The starting design is a 117-residue nanobody against large ribosomal subunit protein eL18. It sits with CDR2 and CDR3 against the target's strands, loops and neighbouring helices, while framework residues lean on a helix near the target's N-terminus. The structures are models, and every effect on binding comes from a computed assessment of the interface, not from an experiment.

Target sequence: MAKKIRKTNPVLVQLVRYLKIKSHENNAPIWKDIAERLERPLKNWANVNISRIERYANENEVVIVPGKVLSCGDLSKKITIAAWSFSKKAREKIEKAGGRCISIEQLVEENPEGKNVRIIG

Starting nanobody: EVQLVESGGGLVQPGGSLTLSCAASGFTIDYKTMAWYRQAPGKKRELVAFITFESVARYMDSVKGRFTISRDNAKNSVYLQMNSLRAEDTAVYYCAALDRNTLEMSWGQGTLVTVSS

Co-folded model of the target and the binder:
């Protein structure tokens, strides 16, 4: 049985706060959108398999998943993916295709204005 | 068997500095969000700082500018540099590993930091 996940987890609370601040500071509505998605109950978070990323993302795109990236399917495209978390096998597949697995925190640091980021989930 | 072992706690005067270390065993920290928490007497355990697997560090407001979290994946270790220490920083400090997939926390046993004249 998975342990009940609390909206009060301090790391998650700080990410949500950070996103809202950065959305305002950079006039970047995407970060507020992601923050609000992460405020939803965990059962309503994105759970996105590699196959869905392969289907909807283009080569060399930057993708954000407001939730978890799971490993079902194959990825042939070089994609930078930011998410709350990645399964170990999903990370391996993304990196094997030449892509990057990064945290949402890292994506905001690299691209504070949120330009050219596709939301999947 | 997952273990986190903190060290480096002690008695220090206000304004002083201290470096805490946390050695992990039974898992690698490579993909974990690592954190320091603290618990003062009679208070609940609170987050101090965390660091993502890419080394993006975030700090609670009460320690921002004074504390620095870092990680060394080759040594499977995490550090907390504490500068400009104040009496309110007195607490047991805990190293923690957050599994972002399950939101489960693994905890060390803690190391006591006392800031006193």
């Amino acid at each position: 049985m998975a342990k009940k996940i609390r909206k009060t987890n301090p790391v998650l609370v700080q990410l949500v706060r950070y996103l809202k601040i950065k959305s305002h500071e950079n006039n970047a509505p995407i970060w507020k959108d992601i923050a609000e998605r992460l405020e939803r109950p965990l059962k309503n978070w994105a759970n996105v398999n590699i196959s869905r990323i392969e289907r909807y993302a283009n080569e060399n795109e930057v993708v954000i998943v407001p939730g978890k990236v799971l490993s079902c399917g194959d990825l042939s495209k070089k994609i930078t993916i930011a998410a709350w978390s990645f399964s170990k096998k999903a990370r391996e597949k993304i990196e094997k295709a030449g892509g990057r697995c990064i945290s949402i925190e890292q994506l905001v640091e690299e691209n504070p204005e949120g330009k050219n980021v596709r939301i999947i989930g | 068997e997952v273990q986190l072992v903190e060290s480096g706690g002690g008695l220090v005067q206000p304004g002083g500095s201290l470096t805490l270390s946390c050695a992990a065993s039974g898992f690698t920290i490579d993909y974990k969000t690592m954190a320091w928490y603290r618990q003062a007497p009679g208070k609940k355990r609170e987050l101090v700082a965390f660091i993502t697997f890419e080394s993006v560090a975030r700090y609670m407001d009460s320690v921002k500018g004074r504390f620095t979290i870092s990680r060394d994946n080759a040594k499977n270790s995490v550090y907390l540099q504490m500068n400009s220490l104040r009496a309110e920083d007195t607490a047991v400090y805990y190293c923690a590993a957050l599994d972002r997939n399950t939101l489960e926390m693994s905890w060390g046993q803690g190391t006591l930091v006392t800031v006193s004249s």

Numbering runs sequentially along each chain rather than by an antibody scheme. The nanobody's CDR2 covers target Ile102, Ser103, Glu105 and Gln106, its CDR3 gathers around target Trp84, and its framework meets target Pro10, Gln14 and Arg17. Each design is compared with the parent sequence, meaning the best one so far.

Changing Glu54 to Ser in CDR2 leaves predicted binding unchanged. Glutamate hydrogen-bonds to the backbone and side chain of target Ser103, and serine does the same while adding a bond to target Gln106. A negative charge therefore seems unnecessary for this interaction. The parent sequence keeps Glu54.

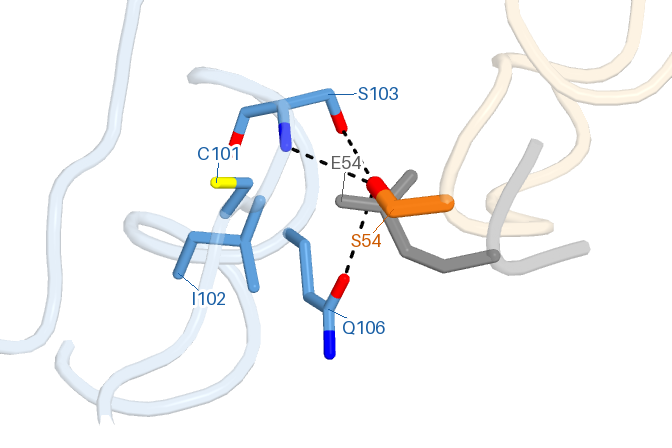
Glu54 to Ser, with the old side chain in gray, the new one in orange, and target residues including Ile102, Ser103 and Gln106 in blue. In every panel, a dashed line is a polar contact in that particular model; the description keeps to bonds found in a majority of the models.

Tyr31 to Thr, in CDR1, gives about the same predicted affinity. The tyrosine rests against target Arg91, which the shorter threonine hardly reaches, so that contact appears to contribute little. Tyrosine stays.

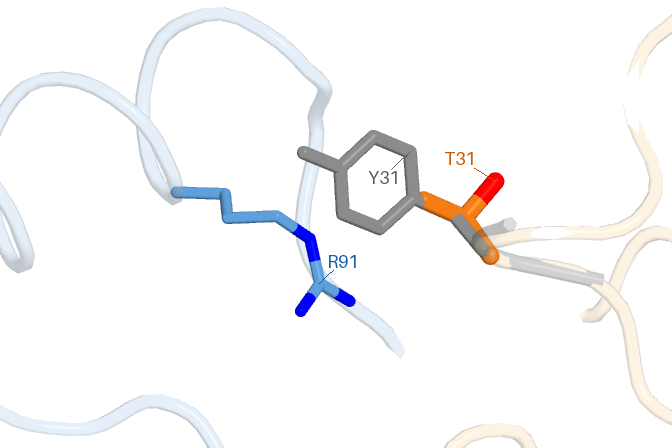
Tyr31 to Thr beside target Arg91.

With Phe50 to Met in CDR2, the design is a poorer predicted binder. The ring lies against target Val11 and Gln14, whereas methionine keeps only Val11. Nearby, binder Leu47 shifts from target Pro10 to Gln14, and binder Met60 loses Gln14. A broad, rigid ring probably fills the space against this helix better than a flexible chain does.

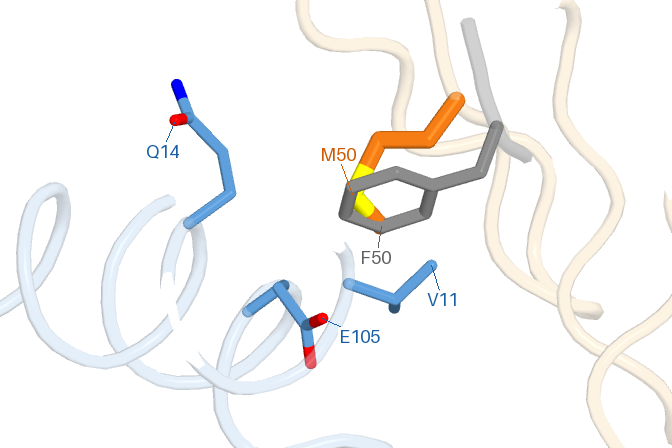
Phe50 to Met with target Val11, Gln14 and Glu105.

Thr52 to Tyr, also in CDR2, brings a large predicted loss. Threonine fits against target Ser103 and Glu105. Tyrosine keeps Ser103 and reaches the backbone of target Trp84 with a hydrogen bond, but gives up Glu105. Binder Glu54 also loses its contact with target Ile102 and its bond to the Ser103 backbone, and binder Leu47 comes off target Pro10. The likely problem is bulk, with the ring disturbing more than its new bond repays.

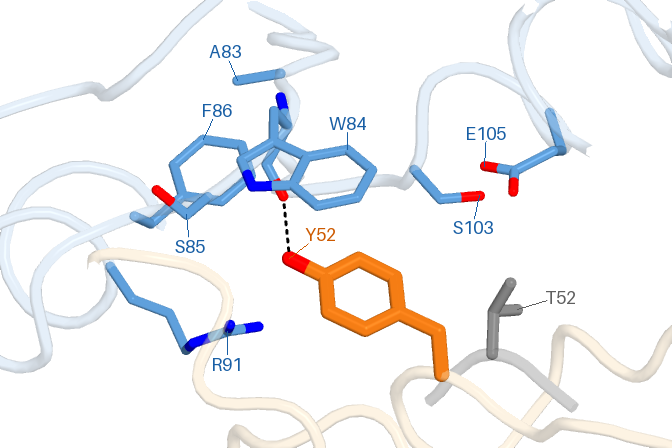
Thr52 to Tyr among target Trp84, Ser103, Glu105 and their neighbours.

Changing Arg100 to Val in CDR3 makes predicted binding much weaker. Arginine lies against target Trp84, hydrogen-bonds with it and forms a salt bridge to target Glu105. The valine design cannot be placed reliably on the target, so there are no new contacts to explain the loss.

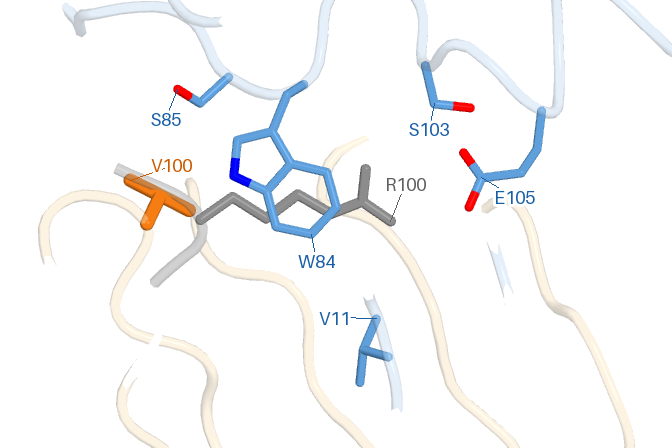
Arg100 to Val, shown with target Val11, Trp84 and Glu105.

For Glu54 to Gly in CDR2, predicted affinity decreases. Glycine only grazes target Ser103 and Gln106, and the hydrogen bonds to Ser103 disappear. A new contact between binder Thr33 and target Val11 does not compensate. Since serine keeps those bonds at no cost, their absence is a plausible cause, perhaps along with glycine's flexibility.

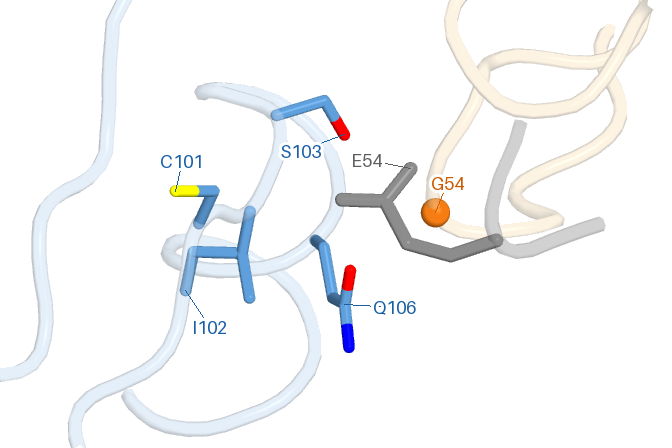
Glu54 to Gly next to target Ile102, Ser103 and Gln106.

Tyr31 to Leu in CDR1 reduces predicted binding. Both side chains sit against target Arg91, and threonine nearly loses that contact without penalty, so the contacts do not account for this result.

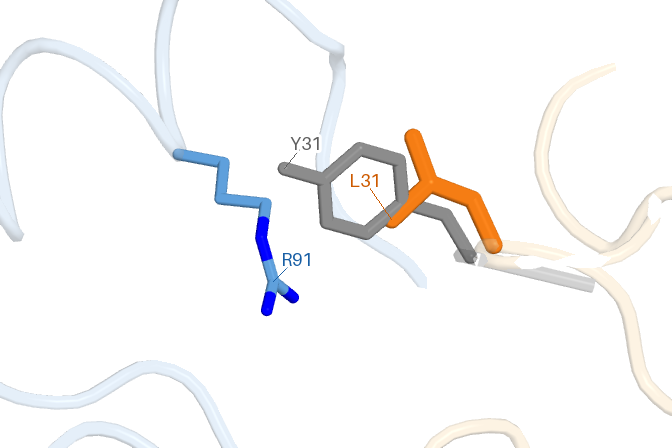
Tyr31 to Leu alongside target Arg91.

Asn101 to Glu in CDR3 gives a predicted gain, and this design becomes the parent sequence. Asparagine hydrogen-bonds to target Ser85 and the backbone of Phe86. Glutamate bonds to the backbone of target Ser87 instead, while its own backbone keeps the bond to target Lys68. Its longer reach may suit this loop, and its charge may be welcome near target Lys68 and Lys88, although no salt bridge appears in this model.

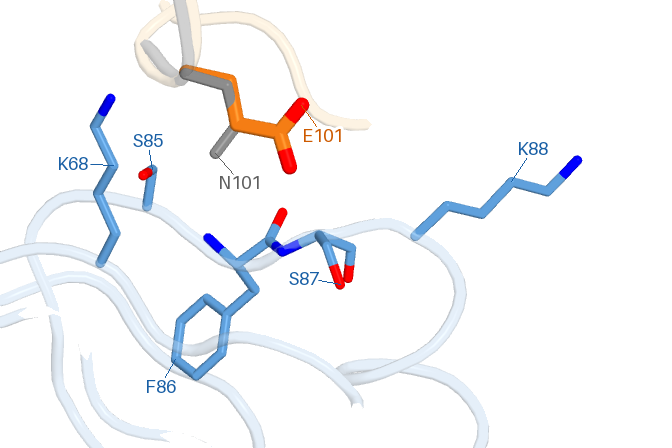
Asn101 to Glu with target Lys68 and the stretch from Ser85 to Lys88.

With Glu54 to Asp in CDR2, predicted affinity increases, and the change is carried forward. Aspartate preserves the hydrogen bonds to target Ser103 and the contact with Gln106, though it leaves Ile102. Next door, binder Phe53 gains contact with target Cys101 and Ser103. Making the same bonds with a side chain one carbon shorter may let the loop settle closer to the strand.

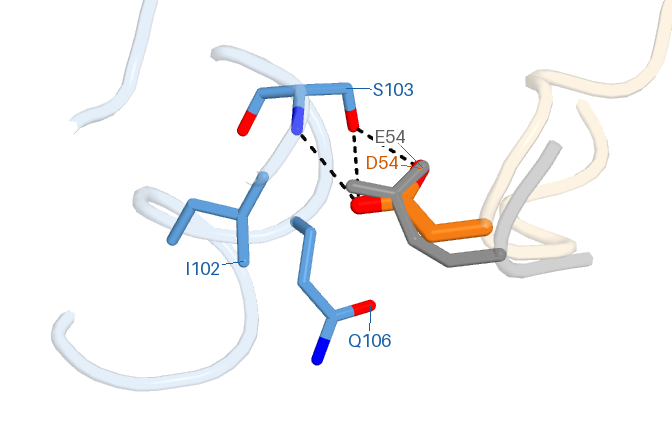
Glu54 to Asp beside target Ile102, Ser103 and Gln106.

Val56 to Asn in CDR2 makes no real difference to predicted binding, so valine remains. Both residues contact target Glu105 and Gln106. Asparagine adds hydrogen bonds to target Gln106 and Glu109, and binder Asp54 picks up target Ile102. Polar groups must give up bonds to water in order to pair with each other, which may be why the additions bring no net benefit.

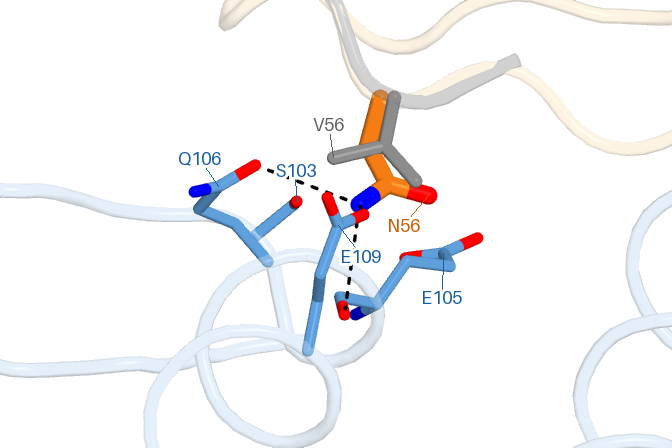
Val56 to Asn near target Glu105, Gln106 and Glu109.

Predicted affinity holds steady for Phe53 to Asn in CDR2. The ring spans target Cys101, Ile102 and Ser103, while asparagine leaves that strand and only brushes target Arg91. This suggests the ring's packing is dispensable, and cautions against crediting it for the gain with Asp54. The parent sequence retains Phe53.

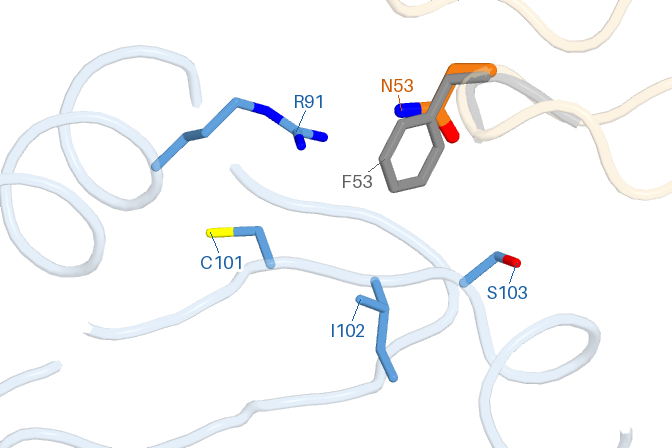
Phe53 to Asn with target Arg91, Cys101, Ile102 and Ser103.

Changing Arg58 to Leu in CDR2 produces a better predicted binder, which takes over as the parent sequence. Arginine contacts target Tyr18, and leucine touches both Tyr18 and Glu105. In addition, binder Leu47 gains target Val11, and the backbone of binder Tyr59 hydrogen-bonds to target Gln14. The arginine has no salt bridge here, so a compact nonpolar side chain may cover the tyrosine at less cost and help its neighbours approach the helix.

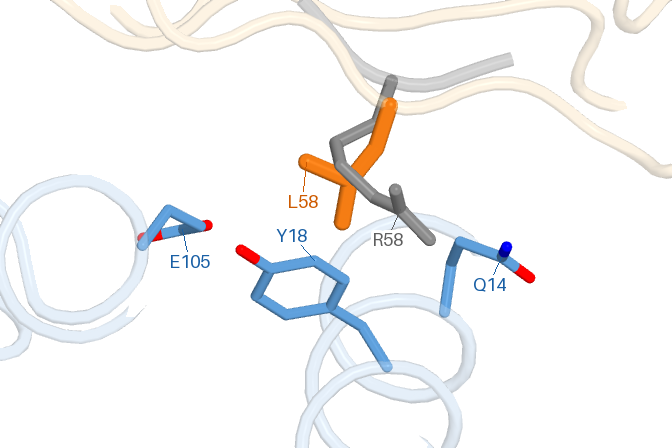
Arg58 to Leu among target Gln14, Tyr18 and Glu105.

Arg100 to Ala in CDR3 leaves predicted binding essentially unchanged and is not kept. Alanine loses the salt bridge to target Glu105 but still touches target Trp84 and bonds to it through the binder backbone. Elsewhere, binder Glu101 trades target Ser87 for a salt bridge with Lys68, the backbone of binder Leu103 bonds to target Asn9, and binder Leu98 loses target Ile5 and Val11. Losing arginine is thus unlikely to be the whole explanation for the valine result. Valine's branching near the backbone may be at fault, though the two changes are made in different parent sequences.

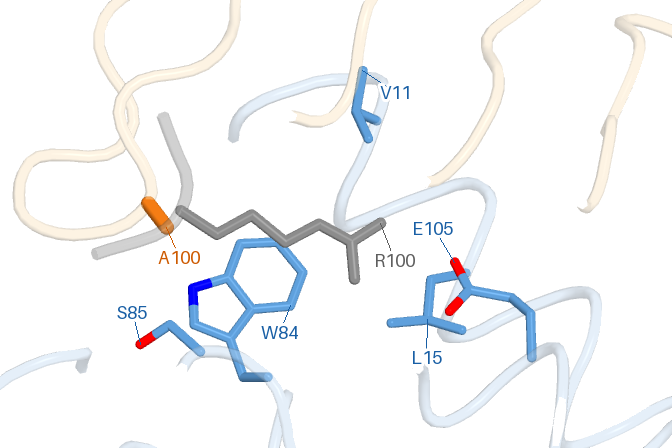
Arg100 to Ala with target Val11, Trp84, Ser85 and Glu105.

Asp54 to Leu in CDR2 results in a predicted loss. Leucine touches target Ile102 and Gln106, but its side chain cannot hydrogen-bond to Ser103. In CDR3, binder Leu98 and Leu103 also lose their hold on target Ile5. The pattern points to the Ser103 bonds: glutamate, serine and aspartate make them, while glycine and leucine do not.

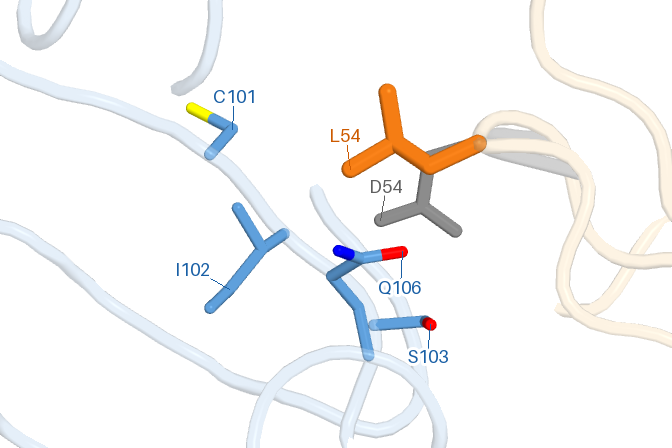
Asp54 to Leu against target Ile102, Ser103 and Gln106.

Tyr31 to Thr in CDR1, now made in the current parent sequence, is again neutral for predicted binding. As before, threonine retains only a trace of tyrosine's contact with target Arg91, and the change is not adopted.

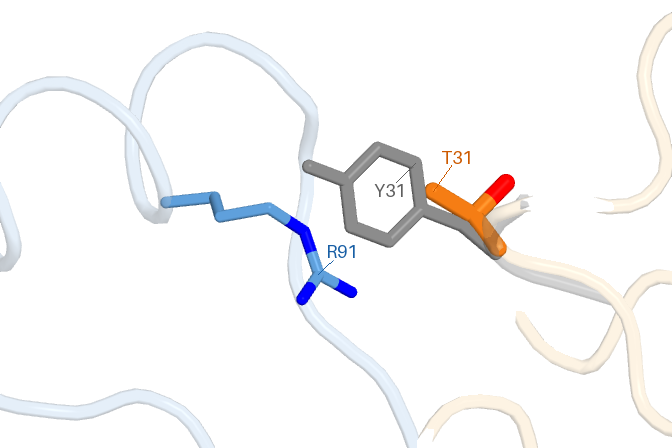
Tyr31 to Thr, shown with target Arg91.

Glu101 to Asp in CDR3 yields a comparable predicted binder, so glutamate stays. In the model of this parent sequence, Glu101 simply rests against target Ser87, without its earlier hydrogen bonds. Aspartate gives up that contact and bonds through its backbone to target Lys68. The tie suggests that an acidic group matters more here than any exact contact.

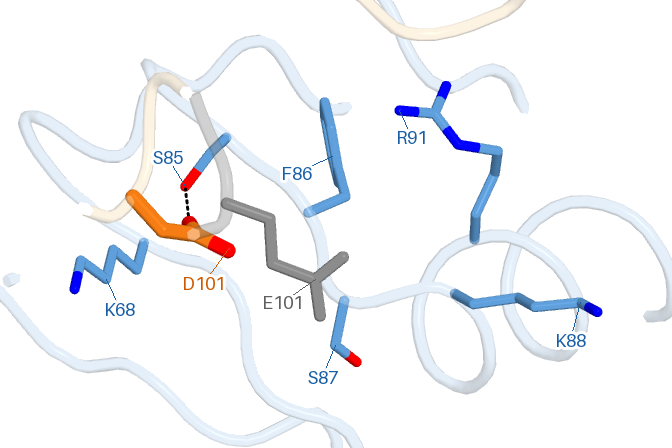
Glu101 to Asp near target Lys68, Ser87, Lys88 and Arg91.

The best design overall combines Glu54 to Asp, Arg58 to Leu and Asn101 to Glu. Its predicted binding is far stronger than that of the starting design, and its interface is modelled with confidence.

Final nanobody: EVQLVESGGGLVQPGGSLTLSCAASGFTIDYKTMAWYRQAPGKKRELVAFITFDSVALYMDSVKGRFTISRDNAKNSVYLQMNSLRAEDTAVYYCAALDRETLEMSWGQGTLVTVSS

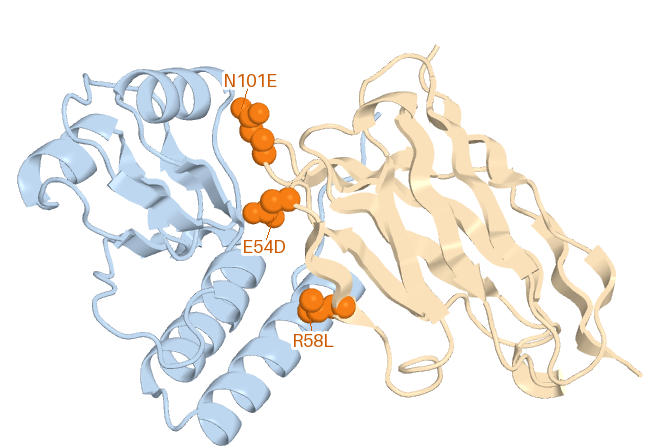
The whole final complex, with the target in pale blue, the nanobody in pale orange, and its Asp54, Leu58 and Glu101 side chains as orange spheres.

Against this target, the predictions favor a closely fitting CDR2. Binder position 54 wants a side chain that can hydrogen-bond to target Ser103, with aspartate the best of those tried. Small threonine suits position 52, an aromatic ring at 50 covers target Val11 and Gln14, and leucine at 58 does better than arginine against target Tyr18. In CDR3, they favor an acidic residue at 101 and a residue at 100 that keeps the backbone bond to target Trp84, as arginine and alanine both do. Binder Leu98 and Leu103 also flank Trp84, and the framework lines the target's N-terminal helix, but these positions are not varied.

The changes to avoid are tyrosine at 52 and valine at 100 above all, followed by glycine or leucine at 54, methionine at 50 and leucine at 31. Threonine at 31 and asparagine at 53 or 56 are tolerated, but extra hydrogen bonds alone do not guarantee stronger predicted binding.